# Nanobody edits against a VapC family toxin

The target was a bacterial VapC family toxin from a type II toxin-antitoxin system.

Target sequence: MKILLDTHLLIWAKTLPARLPQAAREAIVDELAAPYFSTVSIWEASIKFGLGRDDSSLVEPRRLRSVLLESGFEELDLSARHALAVSDLPLHHGDPFDRMLITQAKLEAMLFLTADKELAEYGDPVRLVG

Starting nanobody, numbered sequentially along the chain: QVQLVESGGGLVQAGGSLRLSCAASGRTRSIYRLGWFRQAPGKERDIVAAIFVSDGTTYYADSVKGRFTISRDNAKNTVYLQMNSLKPEDTAVYYCNAKERSFGEPGGVSSWGQGTQVTVSS

The two are predicted to dock like this:
């Protein structure tokens, strides 16, 4: 099962593992799981690290990417196909990073894990874990 | 190829302790995660605990949190499971697992030990 984690879950997994919901922890260590992170999440982390807000400032983005790769996560690049398809996503939620991640998960046949209950309105492939 | 050898299983009374060991050998440099799974009779194999090699982060199943501790010997590719306050429901075959990075294999590939029986009597 290919799983794509939202940006906060990725940061928590490697900086504040006690904050990571149990269902997300189970999904990451599942025998059959292939965990991914998107370059969209690296971009989001880079912006938020510079602003110094919230949990996104806990880890420098280059370090976050390195640790995720060393932990067996696969990197998902952002393509023009992904970027164009985001216009097809319903307007339930305004955050452009989350909208792009959900679009990527749909196009790449991935389960999208998030602790943000507002994103549950999208249904498949969004899985609420928090 | 990675070979895993478990030891330390046995029969113990409820409330007792056991320490499982797993030695990894062979081409071990691609291992990114070591862990323990268990399979009780008639059940699916379930995760018990895991440790990530690069940063030492750990995972525990809710059913064992606070009672079991996973650890790794940094000088060796050996992983341990300290099991305290054992309960009859901990009775299972315990398997060591190593996950390796592998080109073209999302999520990598698993290697498994033969398993070691843990039996907890009431």
């Amino acid at each position: 099962m290919k799983i794509l984690l939202d940006t906060h879950l990725l940061i928590w997994a490697k900086t504040l593992p006690a904050r990571l919901p149990q269902a997300a922890r189970e999904a990451i260590v599942d025998e059959l799981a292939a965990p991914y992170f998107s370059t969209v999440s690296i971009w989001e982390a880079s912006i938020k690290f510079g602003l110094g807000r919230d949990d996104s400032s806990l880890v420098e983005p280059r370090r976050l990417r390195s640790v995720l790769l060393e932990s067996g996560f696969e990197e998902l690049d952002l393509s023009a196909r992904h970027a164009l398809a985001v216009s097809d996503l319903p307007l339930h939620h305004g955050d452009p990073f989350d909208r792009m991640l959900i679009t990527q998960a749909k196009l790449e046949a991935m389960l999208f894990l998030t602790a943000d209950k507002e994103l549950a309105e999208y249904g498949d492939p969004v899985r609420l874990v928090g | 190829q990675v070979q895993l050898v478990e030891s330390g299983g046995g029969l113990v009374q409820a409330g007792g302790s056991l320490r499982l060991s797993c030695a990894a050998s062979g081409r071990t440099r691609s291992i990114y995660r070591l862990g323990w799974f268990r399979q009780a009779p008639g059940k699916e194999r379930d995760i018990v605990a895991a440790i990530f090699v690069s940063d030492g982060t750990t995972y525990y199943a809710d059913s064992v949190k606070g009672r079991f501790t996973i650890s790794r010997d940094n000088a060796k590719n050996t992983v341990y499971l300290q099991m305290n306050s054992l309960k009859p429901e901990d009775t299972a075959v315990y398997y060591c697992n190593a996950k390796e990075r592998s080109f073209g294999e999302p999520g990598g590939v698993s290697s498994w030990g033969q398993g070691t029986q843990v039996t907890v009597s009431s």

All structures and binding outcomes described here were computed, not measured.

## Step 1: F52W and E105V

With F52W and E105V, the nanobody scored above the starting design and became the template. In CDR2, Phe52 had rested against target Val29 and Ser71. The larger Trp52 also reached Ile28 and hydrogen-bonded to the Ser71 backbone, which may explain the gain. CDR3 position 105 only grazed target Glu74 with either residue, although valine removed a negative charge near that acid. Binder Arg33 lost its hydrogen bond to the target's Val29 backbone.

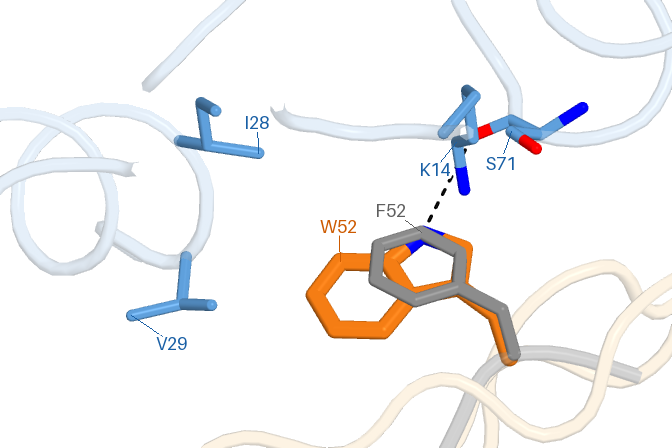
F52W beside target Lys14, Ile28, Val29 and Ser71, with the old side chain gray, the new one orange and target residues blue. Throughout, dashed lines are the polar contacts of just the one model drawn; the text follows the consensus of the predictions, so the two can differ.

## Step 2: Y32F and K99R

Y32F with K99R came out ahead in the prediction, and both edits were carried forward. CDR1 position 32 lay against target Ser71 and Gly72 with or without its hydroxyl. In CDR3, Lys99 had made little contact with the target's loop residue Glu31, whereas Arg99 formed a salt bridge with it and a hydrogen bond to its backbone. Arginine's broad guanidinium group suits such pairing, though the two edits were not separated.

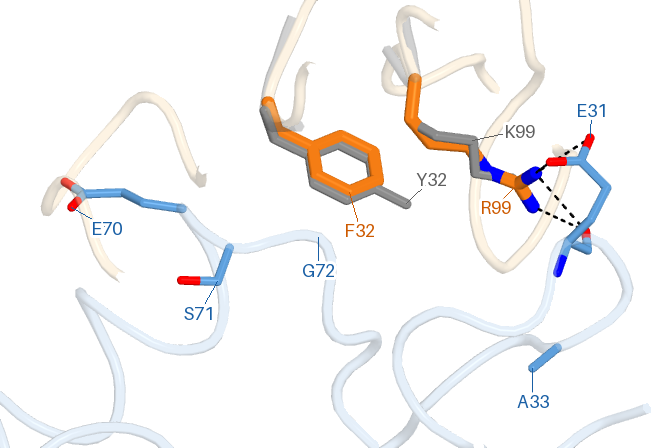
Y32F and K99R with target Glu31, Ala33, Glu70, Ser71 and Gly72.

## Step 3: S54K and R99M

The variant carrying S54K and R99M scored far below the template, and no reliable binding pose emerged. Methionine could not reproduce Arg99's salt bridge to target Glu31. In CDR2, Ser54 had touched target Glu70, and any attraction between the new lysine and that acid was apparently not enough.

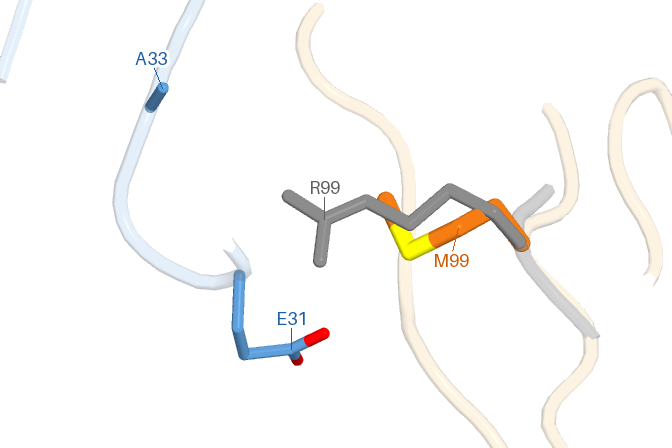
R99M overlaid on the template's pose, near target Glu31 and Ala33.

## Step 4: W52F and D55E

W52F and D55E together came out behind in the prediction. Phe52 still touched target Ser71 but gave up tryptophan's hydrogen bond and its contacts with Ile28 and Val29. Next along CDR2, Glu55 preserved Asp55's salt bridge to target Lys14, and its extra length brought contact with Val67 and a hydrogen bond to Ser71. With both gains and losses, the contacts did not clearly explain the decline.

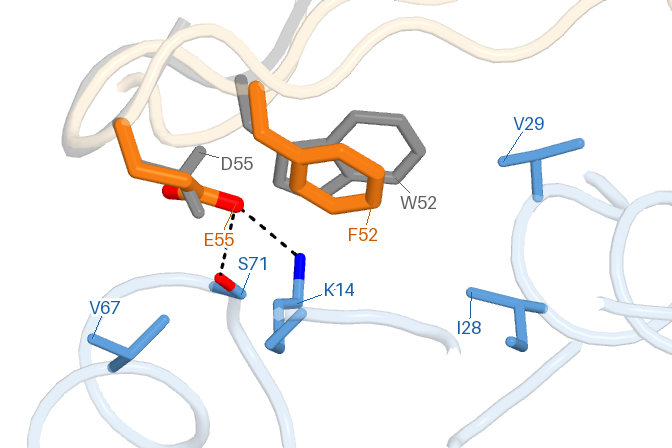
W52F and D55E among target Lys14, Ile28, Val29, Val67 and Ser71.

## Step 5: R101L and G107S

Two CDR3 edits, R101L and G107S, left the design far behind in the prediction, with its placement uncertain. Arg101 had only brushed target Glu70, but leucine removed a positive charge near it. Gly107 had hydrogen-bonded through its backbone to Glu74 on a target strand. Glycine permits close approach and unusual backbone angles, so even serine may have disturbed that bond.

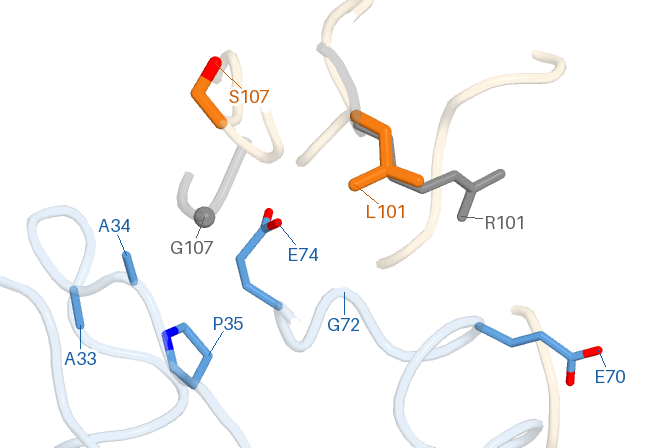
R101L and G107S superimposed on the template's pose, with target Ala33, Ala34, Pro35, Glu70, Gly72 and Glu74.

## Step 6: F32Y and G107D

F32Y combined with G107D scored far below the template and could not be placed with confidence. Tyrosine at binder position 32 had already sat against target Ser71 and Gly72 in the starting design, making G107D the likelier cause. Aspartate added bulk and negative charge where glycine had bonded to the acidic target Glu74.

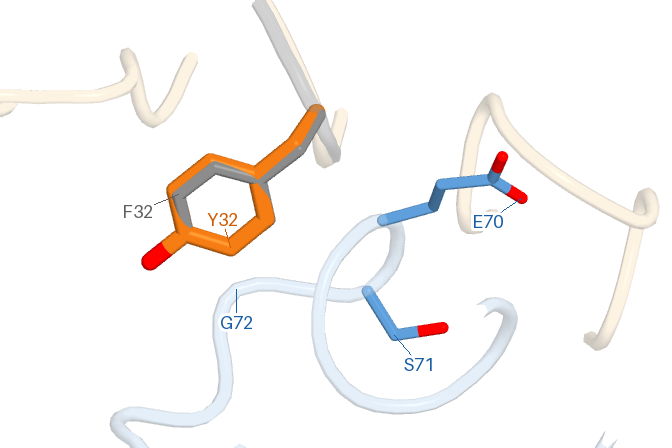
F32Y laid onto the template's pose beside target Glu70, Ser71 and Gly72.

## Step 7: D55G and Y59H

After D55G and Y59H, both in CDR2, the nanobody came out far behind in the prediction. Gly55 lost the salt bridge to target Lys14 and made no lasting contact. His59 retained tyrosine's contacts with target Arg25 and Val29 and added Glu26. The missing charge pair was a plausible cause, although the smaller, more polar histidine ring may also have suited this helix less well.

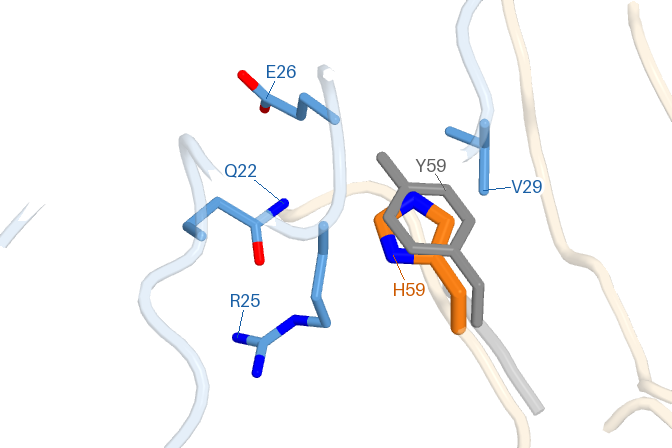
Y59H against target Gln22, Arg25, Glu26 and Val29.

## Step 8: W52F and S54F

Paired with S54F, W52F scored above the template, and this variant replaced it. Phe52 again touched only target Ser71. Where serine had met just Glu70, Phe54 covered both Val67 and Glu70 on the target helix, probably burying more nonpolar surface. Binder Arg33 regained its backbone hydrogen bond and packing at target Val29, and binder Asp55 reached Val67. Because W52F had fallen behind alongside D55E, the new ring at 54 was the likelier source of the gain.

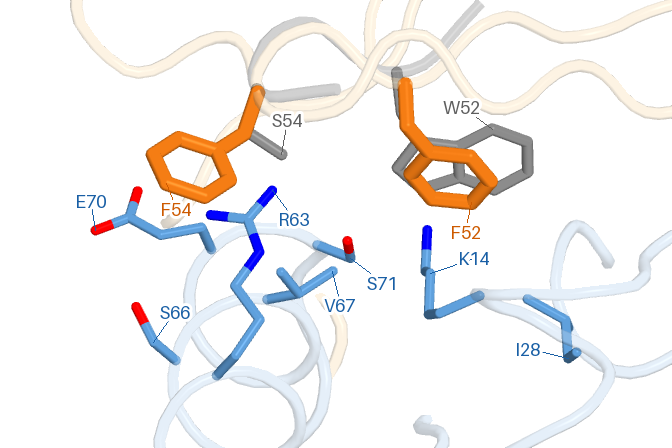
W52F and S54F with target Lys14, Ile28, Arg63, Ser66, Val67, Glu70 and Ser71.

## Step 9: R33G and F52M

R33G and F52M put the design far below the new template in score, and the model found no dependable pose. Glycine removed the CDR1 arginine that had lain against target Val29 and bonded to its backbone. Methionine replaced the rigid ring on target Ser71 with a flexible chain. Either loss could have loosened the interface.

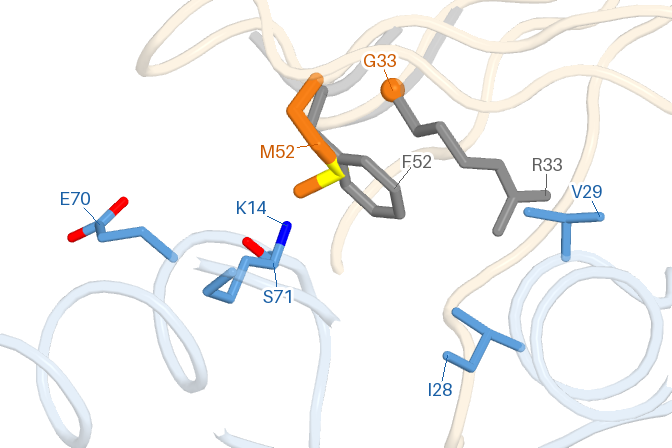
R33G and F52M overlaid on the template's pose, near target Lys14, Ile28, Val29, Glu70 and Ser71.

## Step 10: V105G and P106A

The neighbouring CDR3 edits V105G and P106A came out far behind in the prediction. Ala106 touched target Tyr36 and Glu74 as proline had, and position 105 remained marginal, so the contacts did not account for the drop. Losing proline while gaining glycine may have made the loop more flexible and costlier to order.

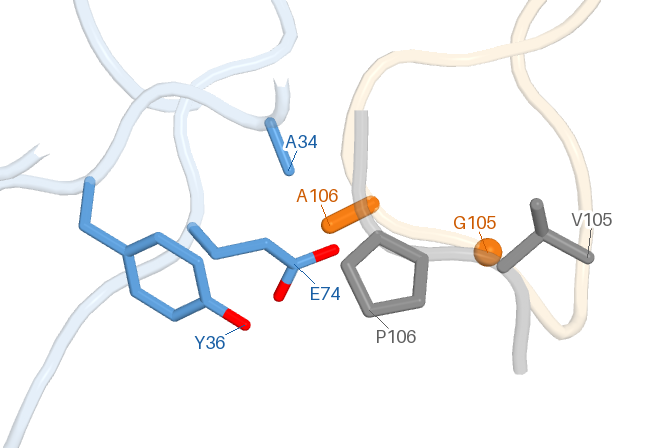
V105G and P106A beside target Ala34, Tyr36 and Glu74.

## Step 11: F54L and Y59G

A design with F54L and Y59G scored far below the template and lacked a credible pose. By this stage, binder Tyr59 hydrogen-bonded to the target's Ala13 backbone and nestled among Pro17, Leu20, Arg25, Ile28 and Val29. Glycine would have left that largely nonpolar patch uncovered. Leucine also removed the ring over target Val67 and Glu70, but its own effect was unresolved.

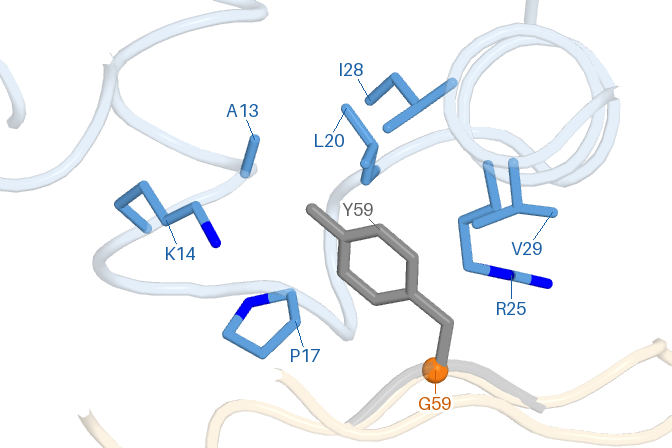
Y59G superimposed on the template's pose, among target Ala13, Lys14, Pro17, Leu20, Arg25, Ile28 and Val29.

## Step 12: F32K and G107L

The prediction placed F32K with G107L far behind, again without a trustworthy pose. Lysine substituted a flexible, charged chain for the flat ring on target Ser71 and Gly72. Leucine may have crowded the spot where binder Gly107 had bonded to target Glu74.

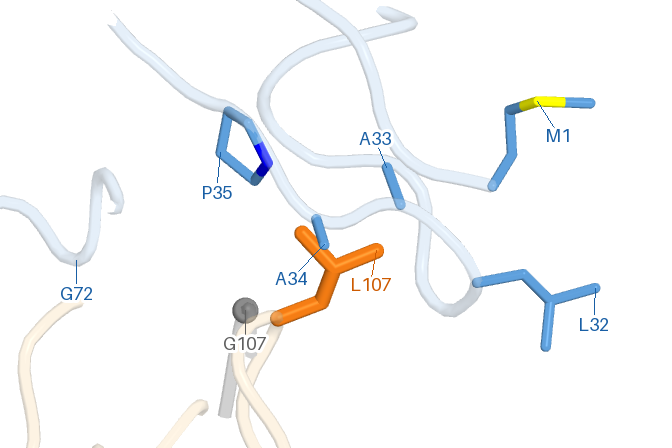
G107L laid onto the template's pose near target Met1, Leu32, Ala33, Ala34, Pro35 and Gly72.

## Step 13: F32Y and R99K

F32Y and R99K, which reversed step 2, scored far below the template. Tyr32 kept its contacts with target Ser71 and Gly72. Lys99 still bonded to the target's Glu31 backbone but no longer packed against that residue as arginine had. Elsewhere, binder Asp55, Thr57 and Tyr59 lost their respective links to target Val67, Pro17 and Ala13, while new contacts formed at target Glu26 and Glu31. These conservative edits may therefore have shifted how the nanobody sat.

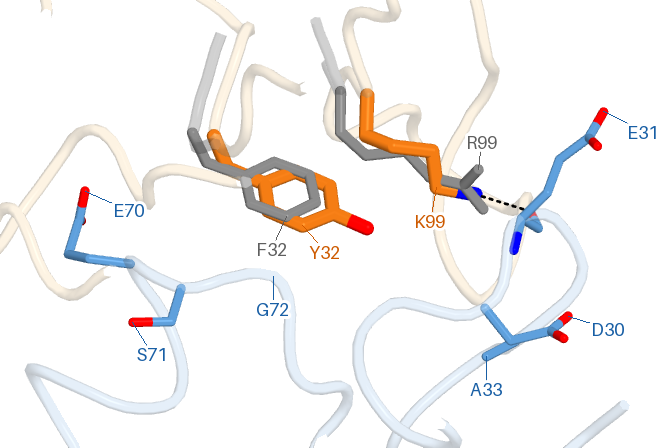
F32Y and R99K with target Asp30, Glu31, Ala33, Glu70, Ser71 and Gly72.

## Step 14: F54Y and G107R

Introducing F54Y and G107R left the nanobody far behind in the prediction. Tyr54 covered target Val67 and Glu70 just as phenylalanine had. Arg107 lost the backbone hydrogen bond to target Glu74 and lay against Leu32 and Ala34 instead. That change was the more probable cause, and it suggested that a complementary charge could not replace glycine's close fit.

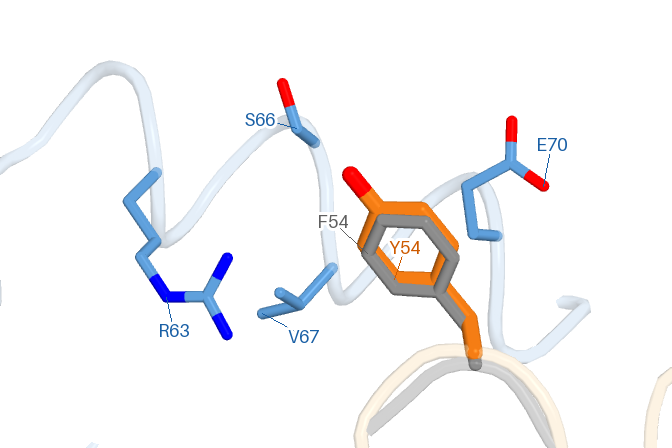
F54Y beside target Arg63, Ser66, Val67 and Glu70.

## Step 15: R33K and R101E

With R33K and R101E, the design scored far below the template, and its pose was unresolved. In the template, binder Arg101 formed both a salt bridge and a backbone hydrogen bond with target Glu70, so glutamate would have turned attraction into repulsion. Lys33 kept its charge but lacked arginine's reach and may have bonded less well to target Val29.

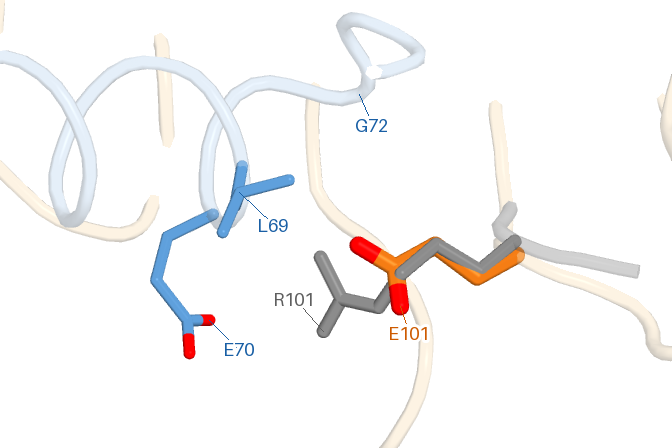
R101E overlaid on the template's pose, near target Leu69, Glu70 and Gly72.

## The final design and what the predictions favored

The best design came from step 8. It carried Y32F, S54F, K99R and E105V, with position 52 back to phenylalanine. It scored far above the starting nanobody, and its interface was predicted with confidence.

Final sequence: QVQLVESGGGLVQAGGSLRLSCAASGRTRSIFRLGWFRQAPGKERDIVAAIFVFDGTTYYADSVKGRFTISRDNAKNTVYLQMNSLKPEDTAVYYCNARERSFGVPGGVSSWGQGTQVTVSS

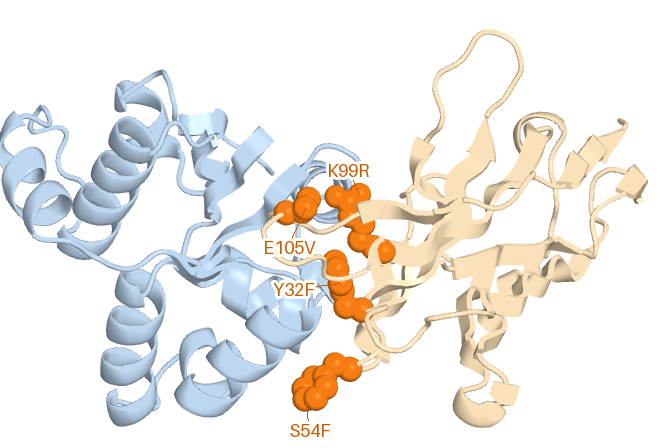
The whole final complex, with the target pale blue, the binder pale orange and side chains that differ from the start as orange spheres.

The predictions favored aromatic rings on the target's helical surface: binder Phe32 and Phe52 around target Ser71, Phe54 over Val67 and Glu70, and Tyr59 in the patch between Ala13 and Val29. They also favored binder arginines able to bond to the target backbone, with Arg33 at Val29, Arg99 at Glu31 and Arg101 at Glu70. Binder Asp55 and framework Asp62 paired with target Lys14 and Arg25, respectively. Against the target strands bearing Tyr36 and Glu74, the preferred CDR3 kept Pro106 and Gly107.

Changes to avoid included any tested side chain at binder position 107, a more flexible sequence at 105 and 106, smaller residues at 59, loss of the acid at 55, and replacement of the interface arginines, even by lysine. Because edits were always made in pairs, these preferences for single positions remained inferences from the predicted outcomes and contacts.